Student: The target is a DUF4387 domain-containing protein from Pseudomonadota, possibly just one domain of it: MKVLSEVAEVIRSKNAGPFVVTFDVFFKDRAEFEAVRAAGLVTRQAVCERYGVGDNALLGFEFYPFANALKFSIKREVSAGGPRDADAYGAQQHAPLLDMPALPD

The starting binder is a nanobody, numbered sequentially along its chain: EVQLQESGGGLVQAGGSLRLSCAASGSVSSIDSAGWYRQAPGKQREVVAVINPLDIKRYVDSVKGRFTISRDNAKNTVYLQMNSLKPEDTAVYYCNVELEDRPFQHEWGKGTLVTVSS

Predicted structure:
């Protein structure tokens, strides 16, 4: 099992206004991008489960083949869902993605 | 509201160069990612080049080594430097941007015509 941090060149998060966070995953190359997409482990549902949010909080989730990238956005709720503590939201908003299963061995 | 204006298109002989610009105006926060697309007569619009928020750039194979995408976020402007132009590069070129505060909302320019004569 390879996790997302092992197949991504960069994983980042950035605020998109006061209540939305956007996440980008830039894969190392096209081969890793296609393998992760085909494996079906990194999905809308998996991201929602990882962050403890319902599907309606996920405002977009798209693979961009030409860019070897995945982008998704989550509606922020200060008191609800997601990884539980303030460190996840205060220090690194993308931390829950780092060990997310991405490829079977 | 955001408006994109391309400029720099025109008629050029094969082997020549053009520099396209795409300036964003209006309620512009900051450009997150951008791209250049082109559409030749009778064909579908195709991606030419993209640039992500980390300035990682990707090109379609037919333009690699000849075209360079870049941007100046202080001016909210995206560029495409086109060198060693070929007749098959003739198309209407469109810029596309995604702004940081409006994820998944792609803004398109109106296009600029590039004609490369033999």
């Amino acid at each position: 099992m390879k996790v997302l941090s092992e197949v991504a060149e960069v994983i980042r998060s950035k605020n998109a206004g006061p209540f939305v966070v956007t996440f980008d995953v830039f894969f190392k190359d096209r081969a890793e991008f296609e393998a992760v997409r085909a494996a079906g482990l990194v999905t809308r549902q998996a991201v929602c489960e990882r962050y403890g949010v319902g599907d309606n909080a996920l405002l977009g989730f798209e693979f961009y083949p030409f860019a070897n990238a995945l982008k998704f956005s989550i509606k922020r709720e200060v008191s609800a869902g997601g990884p539980r503590d303030a460190d996840a939201y205060g220090a690194q908003q993308h931390a829950p993605l780092l060990d997310m299963p991405a490829l079977p061995d | 509201e955001v408006q994109l204006q391309e400029s720099g298109g025109g008629l050029v002989q094969a082997g020549g160069s053009l520099r396209l610009s795409c300036a964003a105006s209006g309620s512009v926060s900051s450009i997150d990612s951008a791209g250049w697309y082109r559409q030749a007569p009778g064909k579908q619009r195709e991606v030419v080049a993209v640039i992500n928020p980390l300035d990682i750039k990707r090109y379609v194979d037919s333009v690699k080594g000849r075209f360079t995408i870049s941007r100046d976020n202080a001016k909210n402007t995206v560029y495409l430097q086109m060198n060693s132009l070929k007749p098959e590069d003739t198309a209407v070129y469109y810029c596309n941007v995604e702004l940081e505060d409006r994820p998944f909302q792609h803004e398109w320019g109106k296009g600029t015509l590039v004609t490369v004569s033999s």

Where do they meet?

Tutor: On a site made mostly of strands. The binder's CDR2 covers target Arg12, Phe26 and the helical Phe66, which framework residues also touch. CDR3 reaches target Lys14, Ala16 and the area around Lys71, and binder Asp32 in CDR1 forms a salt bridge with that lysine. None of these binders has been made or tested, so all structures and outcomes are predictions. Each step compares a swap in the binder with the baseline, the best design so far.

Student: Would you expect F104Y, in CDR3, to destabilise the complex?

Tutor: Yes, it is likely destabilised a great deal. Phe104 lies against target Gly60, Glu62, Lys71 and Phe72, whereas the tyrosine variant cannot be placed reliably. The site may have little room for an added hydroxyl.

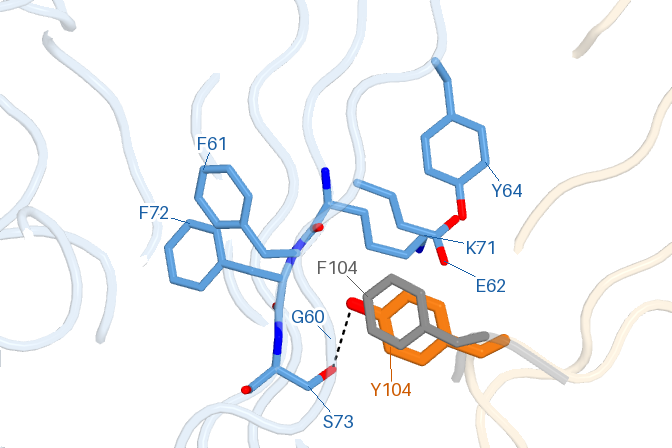
F104Y near target Gly60, Glu62, Lys71 and Phe72, with the old side chain gray, the new one orange and target residues blue. Only one of the repeated predictions is pictured each time, with dashes for its possible hydrogen bonds; a bond that most other predictions lack is treated as absent in the text.

Student: Should R58V, in CDR2, bind worse than the baseline?

Tutor: Yes, far worse, by prediction. Arg58 rests against target Phe66, and with valine no convincing arrangement emerges. A short, branched side chain probably cannot cover that ring as arginine does.

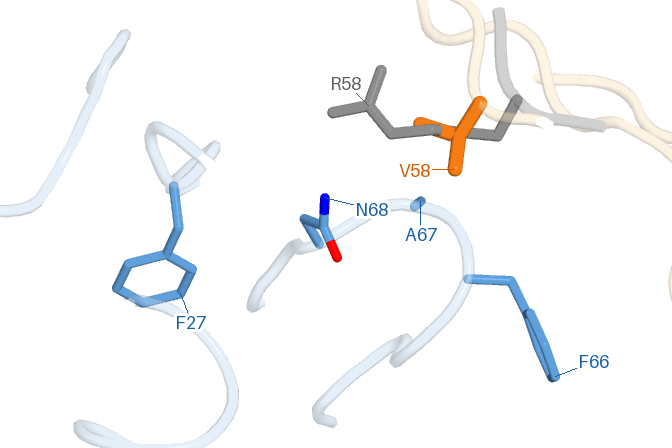
R58V near target Phe66 and Ala67.

Student: Does D101E, in CDR3, strengthen or weaken the complex?

Tutor: Neither, in the model. Aspartate and glutamate both only graze target Ala16, whose methyl group offers an acid no partner.

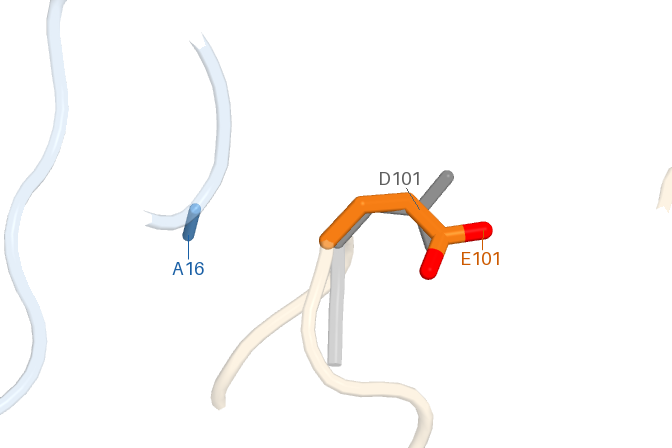
D101E beside target Ala16.

Student: What does K57T, in CDR2, do to affinity?

Tutor: It leaves predicted affinity about where it is. Neither lysine nor threonine holds a lasting contact with the target.

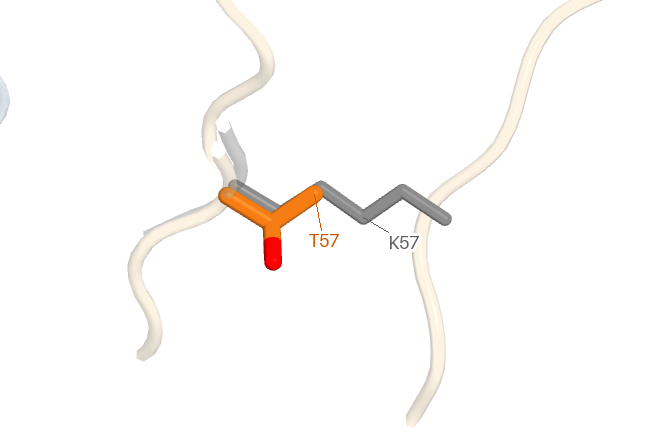
K57T, with no target residue close enough to draw.

Student: Would E98K, in CDR3, destabilise the complex?

Tutor: Yes, it is likely destabilised. Glu98 packs against target Lys71. The new lysine instead hydrogen-bonds to target Tyr64, and binder Pro103 loses touch with target Ala16. Placing a positive charge near Lys71 is a plausible cost.

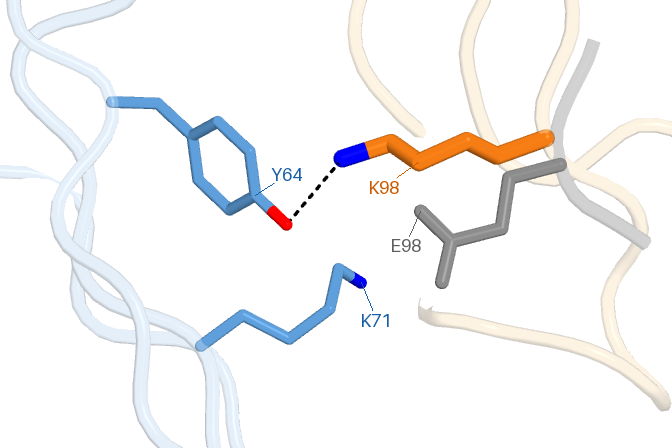
E98K near target Tyr64 and Lys71.

Student: Should F104H bind worse than the baseline?

Tutor: No, it is expected to bind about the same. Histidine keeps target Gly60, Lys71 and Phe72, gives up Glu62 and hydrogen-bonds to Ser73. Binder His106 also gains packing and a hydrogen bond with target Tyr64. A compact, flat ring seems to fit even when polar.

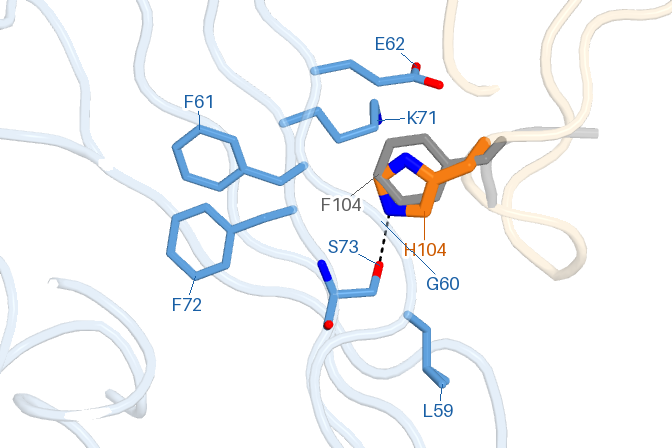
F104H near target Gly60, Lys71, Phe72 and Ser73.

Student: Does V50Y, in CDR2, strengthen or weaken the complex?

Tutor: Computationally, it does neither. Valine touches target Phe66, and tyrosine reaches Ala67 as well. There is apparently room for the ring but little reward for it.

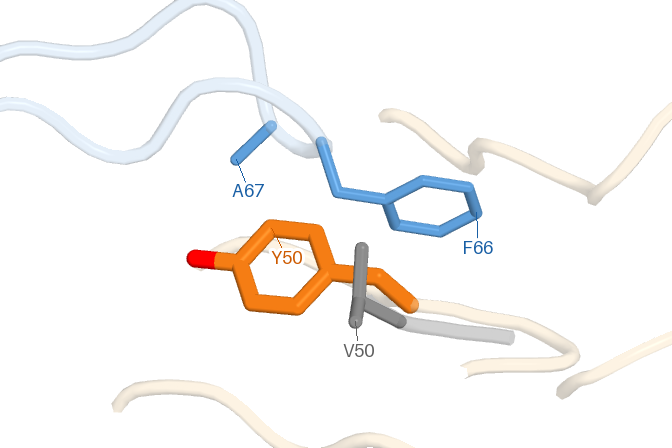
V50Y beside target Phe66 and Ala67.

Student: What does N52W, also in CDR2, do to affinity?

Tutor: It raises predicted affinity. Asparagine touches only target Phe26, while tryptophan spans Phe26, Tyr64 and Ala67, so its broad ring probably buries more of this nonpolar patch. Nearby, binder Ile56 takes up target Phe26 as Leu54 releases it and Val10. Binder Pro103 also gains target Ser73. The baseline now carries Trp52.

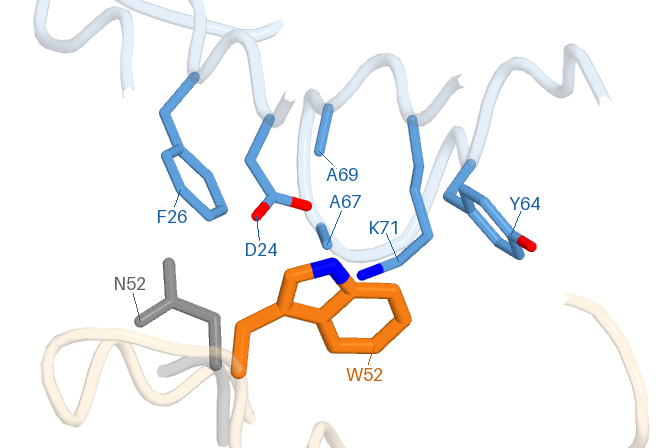
N52W among target Phe26, Tyr64 and Ala67.

Student: Would you expect D101L to destabilise the complex?

Tutor: No, it is likely stabilised. Leucine settles against target Ala16, which aspartate only brushes. Since glutamate makes no difference here, nonpolar character seems to matter more than length. Leu101 joins Trp52 in the baseline.

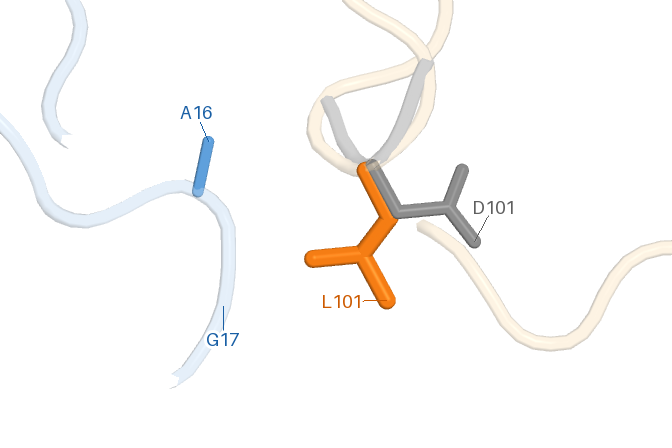
D101L beside target Ala16 and Gly17.

Student: On this baseline, should K57T bind worse?

Tutor: No, again about the same in the prediction. Both side chains still lack a steady partner on the target, so Lys57 stays.

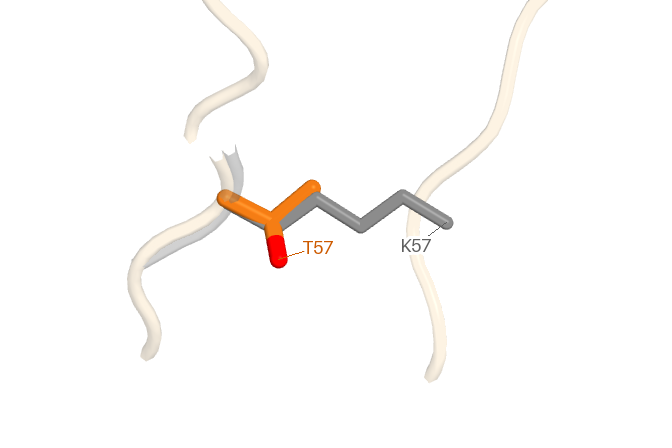
K57T, with no target residue within drawing range.

Student: Does F104P strengthen or weaken the complex?

Tutor: It weakens the modelled complex greatly. Phe104 by now touches target Ser73 along with Gly60, Glu62, Lys71 and Phe72, but the proline variant finds no dependable binding position. Proline removes the aromatic ring and restricts the backbone, and either could be responsible.

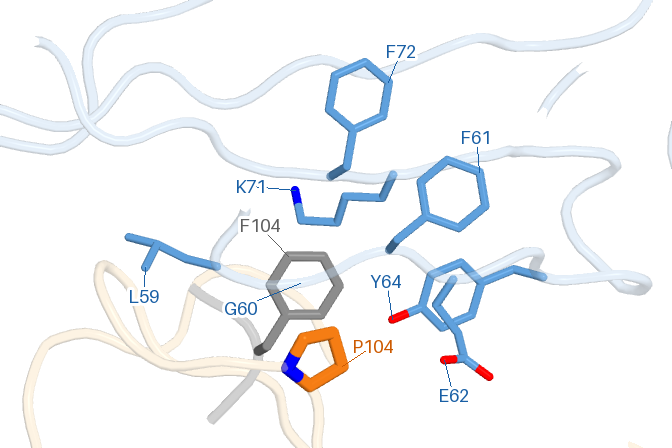
F104P near target Gly60, Glu62, Lys71 and Phe72.

Student: What does F104Y do to affinity with Trp52 and Leu101 present?

Tutor: It sharply reduces predicted affinity. Tyrosine keeps most of phenylalanine's contacts and hydrogen-bonds to the backbone of target Lys71 and Phe72. However, it loses target Ser73, as does binder Pro103, and binder Glu98 comes off Lys71. Accommodating the hydroxyl may displace the loop, at a cost the hydrogen bonds do not repay.

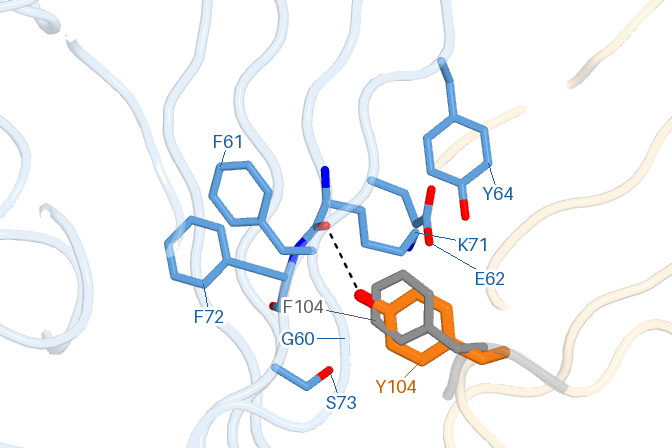
F104Y near target Lys71, Phe72 and Ser73.

Student: Would P103F, next door, destabilise the complex?

Tutor: Yes, the prediction is a large loss of stability. Proline sits against target Ser73, whereas phenylalanine reaches Ala16, Val20 and Leu59. Binder Phe104 gains Leu59 too, Glu98 forms a salt bridge with target Lys71, and Asp32 escapes the like charge of target Asp24. Yet binder Trp52 loses target Ala69 and Lys71, which it touches in this baseline. Perhaps proline holds a loop shape that lets both CDRs sit well.

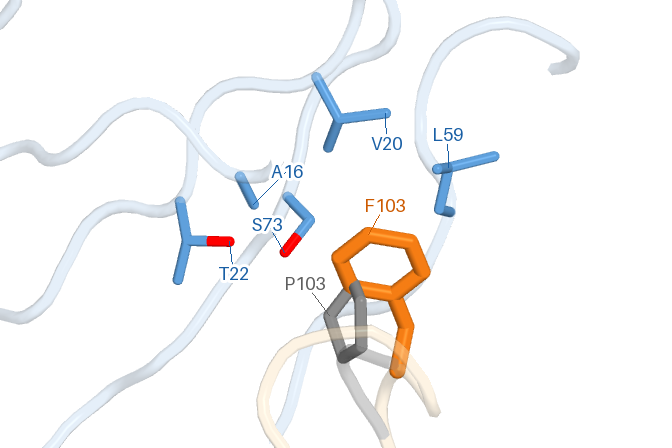
P103F near target Ala16, Val20, Leu59 and Ser73.

Student: Should P53Y, in CDR2, bind worse than the baseline?

Tutor: Yes, it is expected to bind far worse. Tyrosine keeps proline's contact with target Arg12 and adds Asp24, while binder Glu98 trades packing on target Lys71 for a salt bridge. These contacts do not explain the drop, though losing proline's rigidity might contribute.

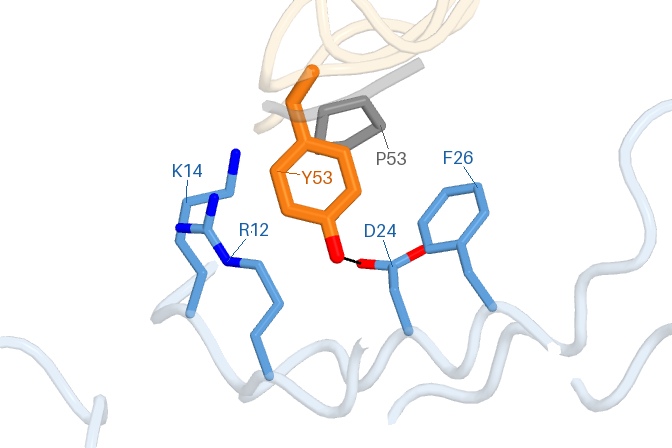
P53Y near target Arg12 and Asp24.

Student: Does W52F strengthen or weaken the complex?

Tutor: Neither, as modelled. The smaller ring keeps target Phe26, Tyr64 and Ala67 but not Ala69 or Lys71. Binder Pro53 gains target Asp24, and Glu98 loses its packing on Lys71. Covering the aromatic residues seems enough in this setting. The baseline keeps Trp52.

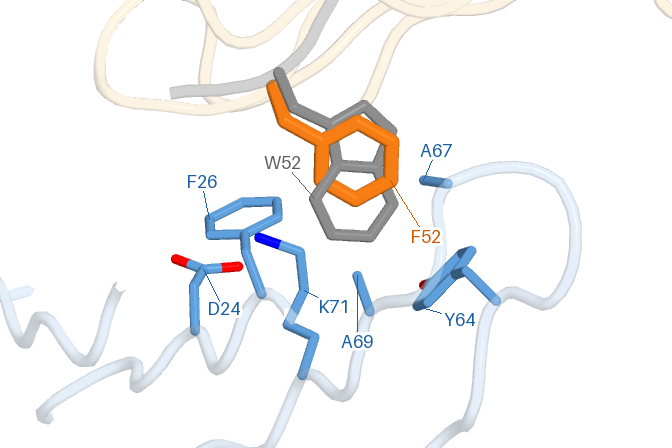
W52F among target Phe26, Tyr64, Ala67, Ala69 and Lys71.

Student: What does P53D do to affinity?

Tutor: It reduces predicted affinity. Where proline packs against target Arg12, aspartate forms salt bridges with Arg12 and Lys14, and binder Asp32 also pairs with Lys14. But binder Trp52 slips off target Tyr64, Ala69 and Lys71. With tyrosine also costly here, proline may be what shapes this loop.

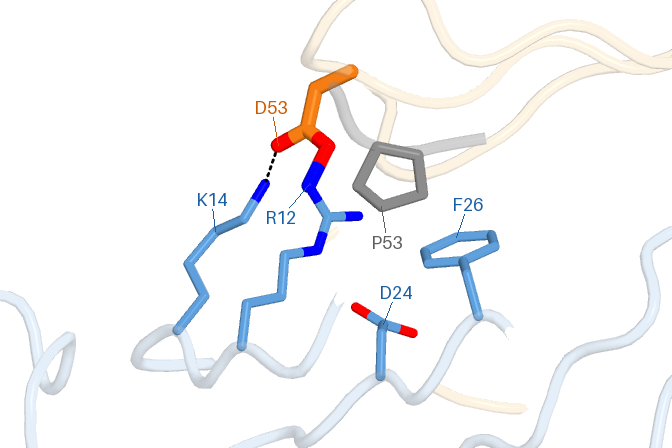
P53D near target Arg12 and Lys14.

Student: Would you expect V50E to destabilise the complex?

Tutor: No, it is likely stabilised. Glutamate packs against target Phe66 just as valine does. Elsewhere, binder Val60 leaves Phe66 and Glu98 forms a salt bridge with target Lys71. That bridge might help, but it also appears with P103F and P53Y, so the cause is unclear. Glu50 enters the baseline.

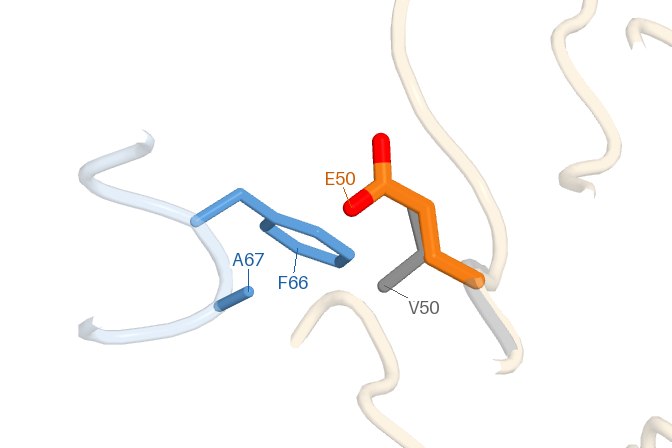
V50E beside target Phe66 and Ala67.

Student: With Glu50 in place, should W52F bind worse than the baseline?

Tutor: Yes, far worse, by prediction. Phenylalanine holds target Phe26 and Ala67, but this time loses Tyr64 as well as Ala69 and Lys71. Losing that aromatic partner may be the difference. A swap tolerated with Val50 can be costly with Glu50.

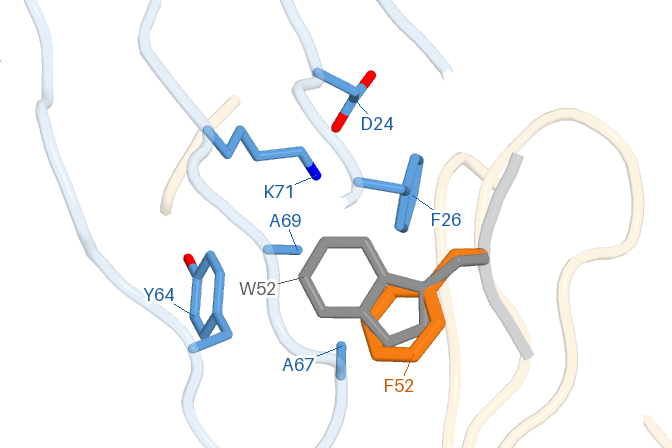
W52F in the Glu50 design, near target Phe26, Tyr64 and Ala67.

Student: Which design comes out best overall?

Tutor: The one carrying N52W, D101L and V50E, which is predicted to bind far better than the start, with a confidently modelled interface.

Its sequence is: EVQLQESGGGLVQAGGSLRLSCAASGSVSSIDSAGWYRQAPGKQREVVAEIWPLDIKRYVDSVKGRFTISRDNAKNTVYLQMNSLKPEDTAVYYCNVELELRPFQHEWGKGTLVTVSS

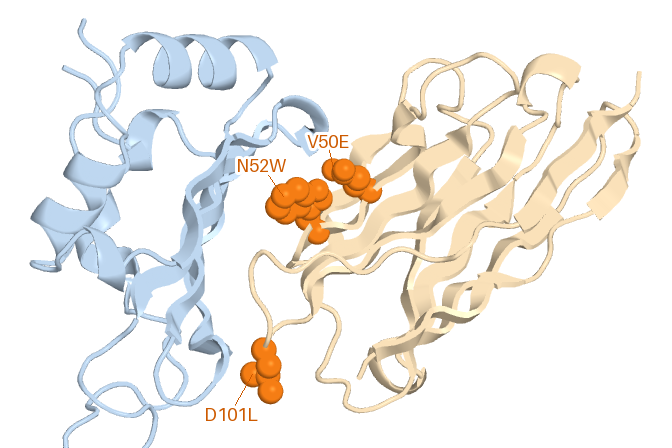
The final complex, with the target pale blue, the binder pale orange and the side chains that differ from the start as orange spheres.

Student: So what does this target want from a binder?

Tutor: The predictions favor a broad aromatic at binder position 52, most reliably tryptophan, over target Phe26, Tyr64 and Ala67. At binder 104 they favor phenylalanine against target Gly60 and the Lys71 to Ser73 strand, with histidine tolerated before the other changes. They also favor nonpolar Leu101 against target Ala16, long Arg58 against target Phe66, and Glu50 beside that ring, for uncertain reasons.

Binder Asp32 and Glu98 pair with target Lys71, and binder Glu100 with target Lys14, though only Glu98 is probed by a swap. Binder position 57 seems to matter little.

The predictions argue against tyrosine or proline at binder 104, valine at 58, lysine at 98, and replacing Pro53 or Pro103. New hydrogen bonds or salt bridges do not seem worth having when they disturb the existing packing.